Client: My target is the N-terminal domain of Lon protease from Helicobacter pylori: LPLLVEEDTFLYPFMIAPIFLQNNASIKAVAYAKNNKSLVFIACQKDKLNDNEAPYYDVGVIGSVMREANMPNGRVKLLFNGIAKGRILEPAKENEQGFLEAQISPIEYLEYDKENIQAIVEVLKEKVITLANVSSLFPPDLIKALEDNDDPNRIADLIAAALHLKKDQAYSLFANNNTEQRLLDLIDIVIEET

My starting design is a 72-residue minibinder: SFLDFLHQLEVLFLVLPLSKNPKKLLKRYYKKFKKYKKENPDDTSEEVKKAKELIDMYFWYLEVKYFEDEDN

Co-folded model of the target and the binder:
């Protein structure tokens, strides 16, 4: 898949994201994806670059470019829709067309006990509501979205996205396919933020 | 404050795709933004520009969604 690197934060499945492109490689990647009706992969850039590591995390979001438009200053804005989490199988390579490509495997969650997970989700939602009373991280419309959703992995992603986590912590939650452990870790984080 | 409004607007990246009535939700935010602009016509701050860009992007999202639902 064509690979884009997002500098600021992790992007999650099912969210929309406006993305502003300036570099030629990213613009070429998006043009290729639109012309070929291809999905793209967005990885999060690491804050500190090690000589022995790729400059991005090995997990990210598979999604589609819904729309692309040129801006007056030579920048390109796009509307991206996240579909699923993915893992980079091998380091991304620049192709002959001048953009990065990577082989991506979808991330699948481990099976879980539905009744146990629902109990944990209810505790997590309760702690988020407590945090929302003393913080602006969870406005009422986001709380309603959390209350209306029954998918524990979607709930976990929504909460992680809203918490503005440091990248290493966000990575730890993003990459973890153990739904129970992700939810338990989120409860601890939400309590600590309160 | 307008910064609080901007933050509420920013979370719509997460909320709109899940909303049962995303058009109504966005129109509520757009109405608040228009009211602010009417009351503060000289405000050309970066925060106001960002809010306009987000609202335009969200309408752009809804336009694509409705356009794809219609055959030619």

How does it sit?

Consultant: The structures and binding changes here are all computed rather than measured. Binder helix 1 lies between a target strand and a helical patch. Its F13 makes a backbone hydrogen bond with target I16, while its L14, V15 and L18 cover the area around target L142 and L158. Helix 2 holds target D141 through R28 and Y29. Helix 3 lays M57, W60, Y61 and V64 across the target's strands, around M66 and L79.

Client: Does Q8->H + W60->M disrupt the binder's association with the target?

Consultant: No, predicted association improves, and this variant becomes the incumbent. Binder H8 rests against target P139 as glutamine did. Binder W60 spread over target R67, E68, A69, K77 and L79, whereas methionine keeps only R67 and L79. Binder V15 also reaches target A145, and binder E63 loses its salt bridge to target R67. A flexible side chain may fit the strands better than a bulky ring, but neither mutation can be credited alone.

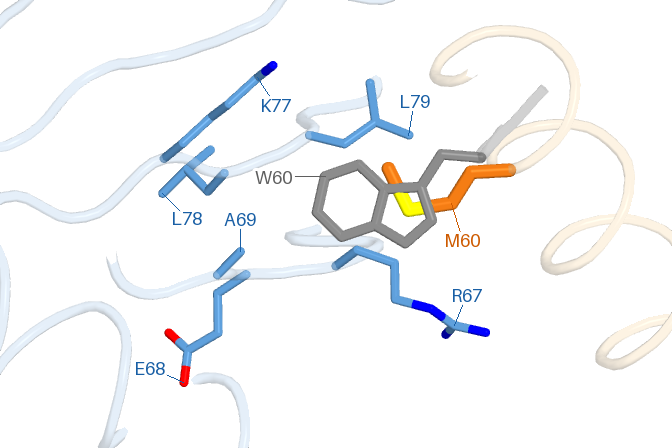
Binder W60->M near target R67, K77 and L79, with the old side chain gray, the new one orange and target residues blue. The close-ups each come from a single predicted structure, whose polar contacts are dashed; the text counts only contacts that most of the models share.

Client: Rank F13->K + Y58->W against the incumbent: which binds more strongly?

Consultant: Neither; they are predicted to be equivalent, so the incumbent stays. Binder K13 trades the ring's contacts with target A17 and P18 for M15, and keeps the backbone hydrogen bond to I16, which needs no particular side chain. Binder W58 meets target I16 as tyrosine did. Preserving that grip on the strand may explain the tie.

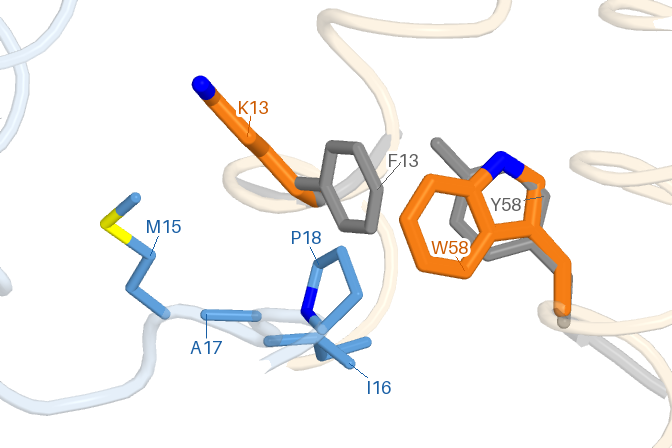
Binder F13->K + Y58->W beside target M15, I16, A17 and P18.

Client: Would the binder bind better or worse after L26->V + V64->I?

Consultant: Worse, by the prediction, so both are dropped. Binder position 26 has no lasting target contact either way, and I64 touches target M66 and R67 just as valine did. Farther off, binder D4 and H7 gain hydrogen bonds to the target's S136–L137 loop, but binder F13 loses its backbone bond to target I16. That loss may matter, though the local contacts don't explain it.

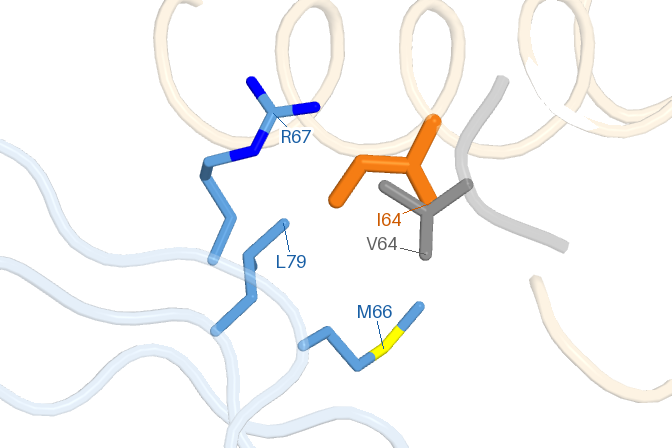
Binder V64->I beside target M66, R67 and L79.

Client: Does L14->A undermine what the incumbent already does well?

Consultant: Yes, predicted binding weakens, and the incumbent stands. Binder L14 reaches target M15, L142 and A161, while alanine reaches only M15. Its neighbors F13, V15 and P17 also lose contacts with target A17, A145 and F14, respectively. Shortening the side chain seems to loosen hydrophobic packing along this stretch of the helix.

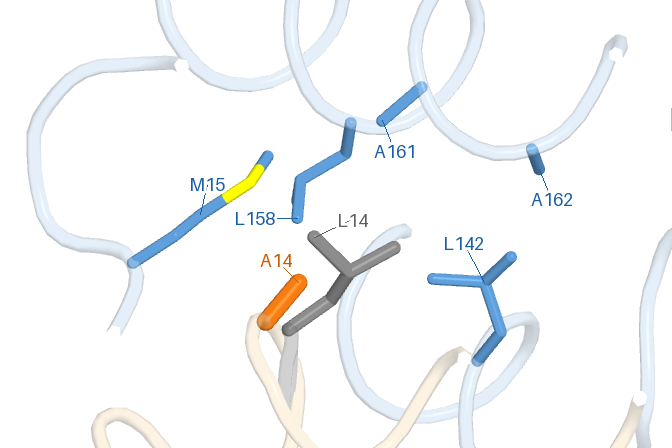
Binder L14->A among target M15, L142, L158 and A161.

Client: Does F13->I + V15->F disrupt association?

Consultant: Yes, modelled association is weaker, so neither is kept. Binder I13 retains the backbone bond to target I16 but gives up A17 and P18. The larger binder F15 extends to target L158, while binder L18 loses both L158 and R154. The new ring may be displacing its neighbor, and a fresh salt bridge from binder K20 to target D148 apparently doesn't compensate.

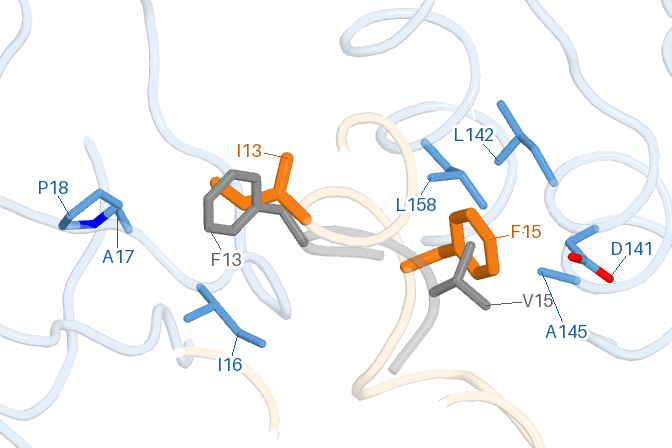
Binder F13->I + V15->F with target I16, P18, L142 and L158.

Client: Which binds more strongly, H8->E + V15->I + M57->D or the incumbent?

Consultant: Neither, as predicted, and the incumbent remains. Binder E8 still lies against target P139, and binder I15 keeps valine's partners, target D141, L142 and A145. Binder D57 loses methionine's contact with target P18, stays by L79 and forms a salt bridge with K77. The charge pair may offset the lost nonpolar contact.

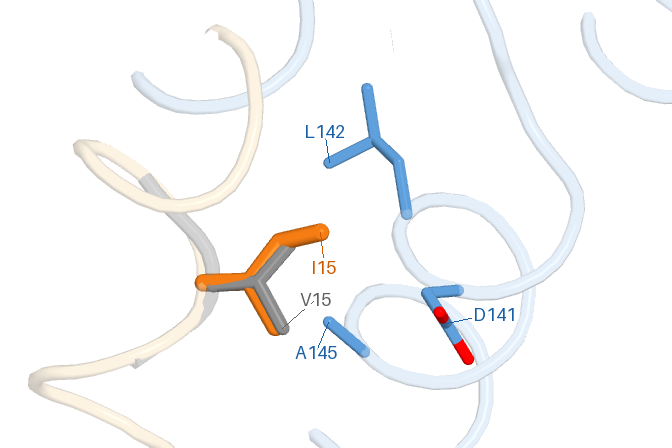
Binder V15->I beside target D141, L142 and A145.

Client: Would binding be better or worse after E10->K + Y58->L + F67->E?

Consultant: Better, the prediction says, and all three enter the incumbent. Binder positions 10 and 67 make no stable target contact before or after, and L58 only grazes target I16, where tyrosine sat firmly. Elsewhere, binder D4 and H7 gain hydrogen bonds to target S136 and the L137 backbone, while binder P17 and L18 leave target F14. Helix 1 may settle differently, but those bonds also appeared in weaker variants, so the cause is unclear.

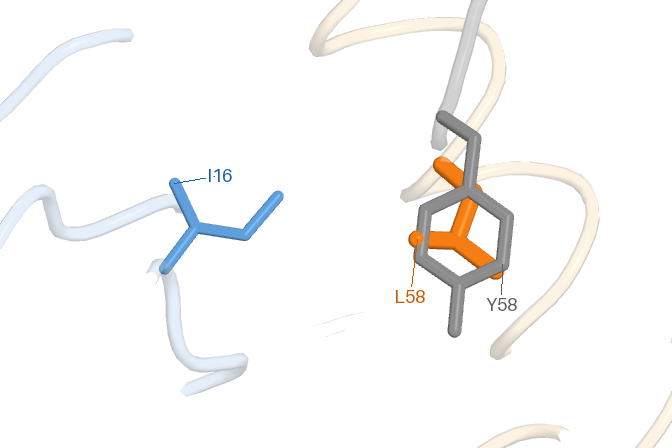
Binder Y58->L beside target I16.

Client: Does L14->A undermine what this incumbent does well?

Consultant: No, it builds on it slightly in predicted binding, and is carried forward. Binder A14 keeps target M15 and loses A161, while binder V11 gains target A162. Here the leucine already lacked its contact with target L142, and its neighbors lose nothing when it goes. That may be why a mutation that hurt earlier now helps a little.

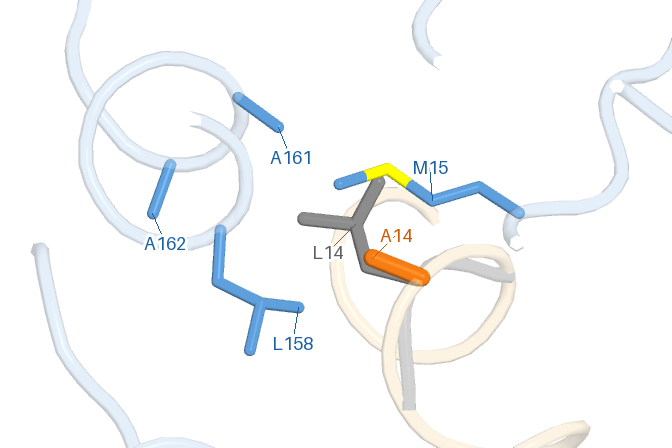
Binder L14->A among target M15, L158, A161 and A162.

Client: Does K50->L disrupt association?

Consultant: No, predicted association is about the same, so lysine stays. Binder K50 only brushes target F20. Leucine settles against that ring, a natural hydrophobic partner, but binder E53 loses its own contact with it. One contact seems simply to replace another.

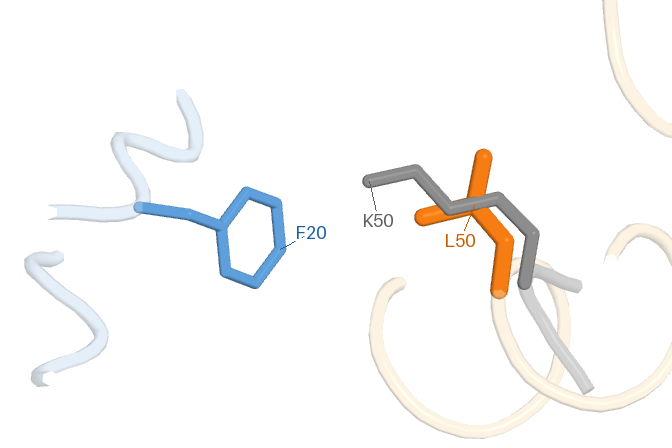
Binder K50->L beside target F20.

Client: How does L12->M + N21->D rank against the incumbent?

Consultant: They look equivalent in computed binding, and the pair is set aside. Neither original residue holds the target. Binder M12 just skims target D141, and D21, in a binder loop, still makes no lasting contact. Some contacts go elsewhere, including a salt bridge that binder E67 makes with target R67 in the current incumbent, without evident cost.

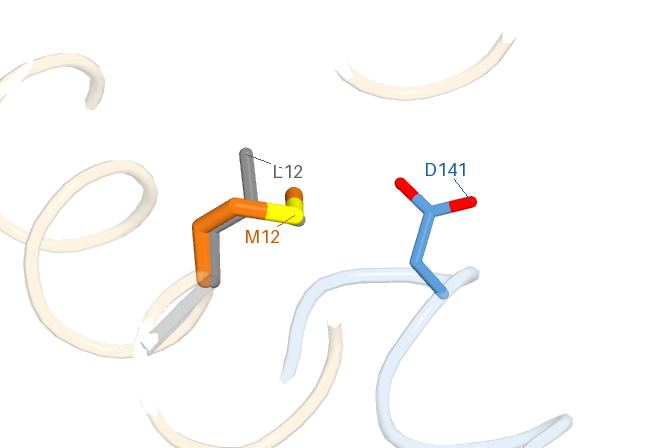
Binder L12->M beside target D141.

Client: Would the binder do better or worse after D4->T + L25->R + E63->Y?

Consultant: Neither; binding is expected to be similar, so the incumbent holds. Binder T4 loses aspartate's hydrogen bond to target S136. Binder R25 turns leucine's simple contact with target D141 into a salt bridge, but binder R28 loses its bridge there, suggesting that the arginines compete. Binder Y63 gives up the bridge to target R67 that E63 has regained by this point. The contacts don't show why these losses are tolerated.

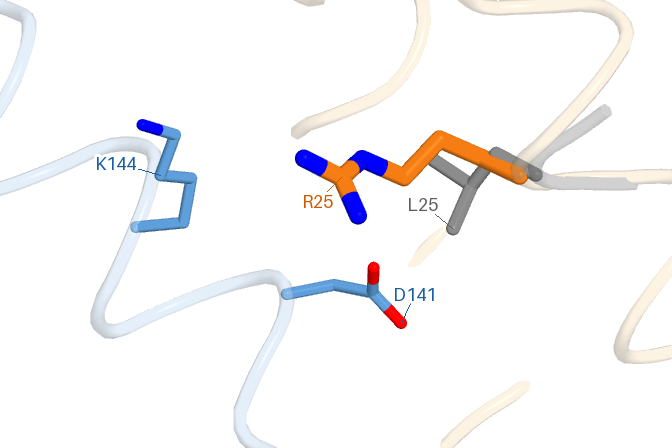
Binder L25->R near target D141 and K144.

Client: Does H7->R undermine the incumbent's hold?

Consultant: Probably, going by the prediction, so histidine stays. Binder H7 hydrogen-bonds to the backbones of target L137 and A162 and nestles against H164. Arginine bonds to target H164 and still touches L137, but loses both backbone bonds. The compact ring may suit that spacing better than a long, flexible chain.

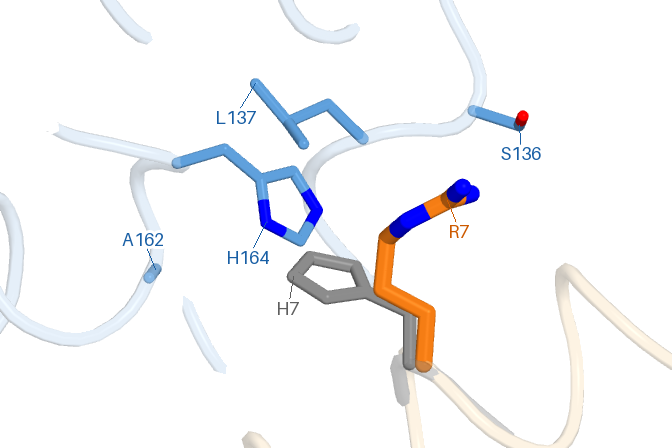
Binder H7->R among target S136, L137, A162 and H164.

Client: Does Y29->I + Y61->M disrupt association?

Consultant: Yes, predicted association is far weaker, and both are rejected. Binder Y29 leans on target D141 and hydrogen-bonds to it, while isoleucine, shorter and without a hydroxyl, loses touch. Binder M61 keeps target I16 and L79 but loses M66, which the aromatic ring reached. Helix 1 changes too: its H8 switches its bond from target S136 to D141, and its V11 leaves target P139 and A162. Either tyrosine could be an anchor, but this variant can't separate them.

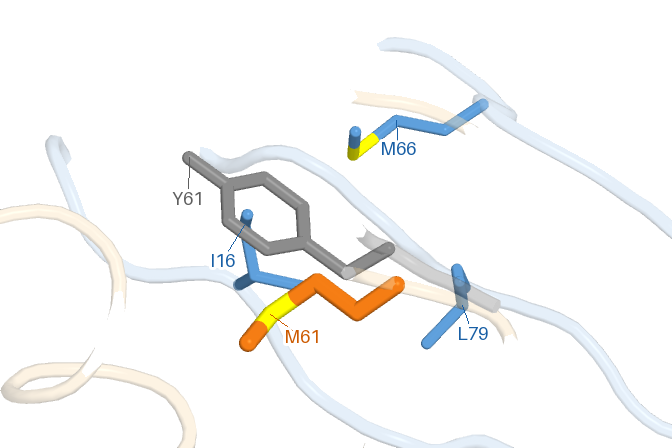
Binder Y61->M beside target I16, M66 and L79.

Client: Rank E53->Y against the incumbent: which is stronger?

Consultant: Neither; their modelled binding is similar, so glutamate stays. Binder E53 rests against target F20, whereas tyrosine meets P18 and K77. Binder L54 loses target P18, binder M60 gains target A69, and binder E67 loses its bridge to target R67. Contacts appear to be redistributed with no net gain.

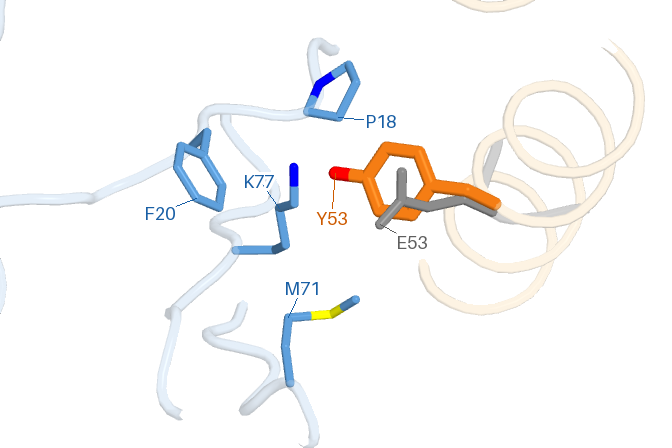
Binder E53->Y among target P18, F20, M71 and K77.

Client: Which design comes out best overall?

Consultant: The one carrying Q8->H + E10->K + L14->A + Y58->L + W60->M + F67->E. It is predicted to bind far better than the start, with a confidently modelled interface. Its sequence is: SFLDFLHHLKVLFAVLPLSKNPKKLLKRYYKKFKKYKKENPDDTSEEVKKAKELIDMLFMYLEVKYEEDEDN

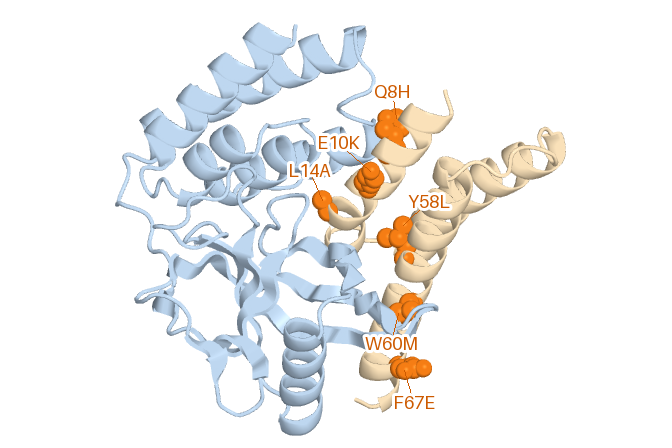
The whole final complex, with the target pale blue, the binder pale orange and side chains that differ from the start as orange spheres.

Client: So what does this target want from a binder?

Consultant: On helix 1, the predictions favor histidine at 7, bonding to the backbone of target L137 and A162, and a backbone bond from position 13 to target I16. They favor modest hydrophobic side chains at 11, 15 and 18 against target P139, L142 and L158. The best size at binder position 14 depends on the surrounding design.

On helix 2, they favor tyrosine at 29 and a nearby arginine for target D141. On helix 3, they favor methionine at 60, tyrosine at 61 and valine at 64 over the target's strands. Acidic partners for target R67 appear individually dispensable.

The predictions argue against replacing binder Y29 and Y61 together, against F13->I + V15->F and L26->V + V64->I, and probably against arginine at 7. They show little to gain at target F20 or D141 when a new contact merely displaces an existing one.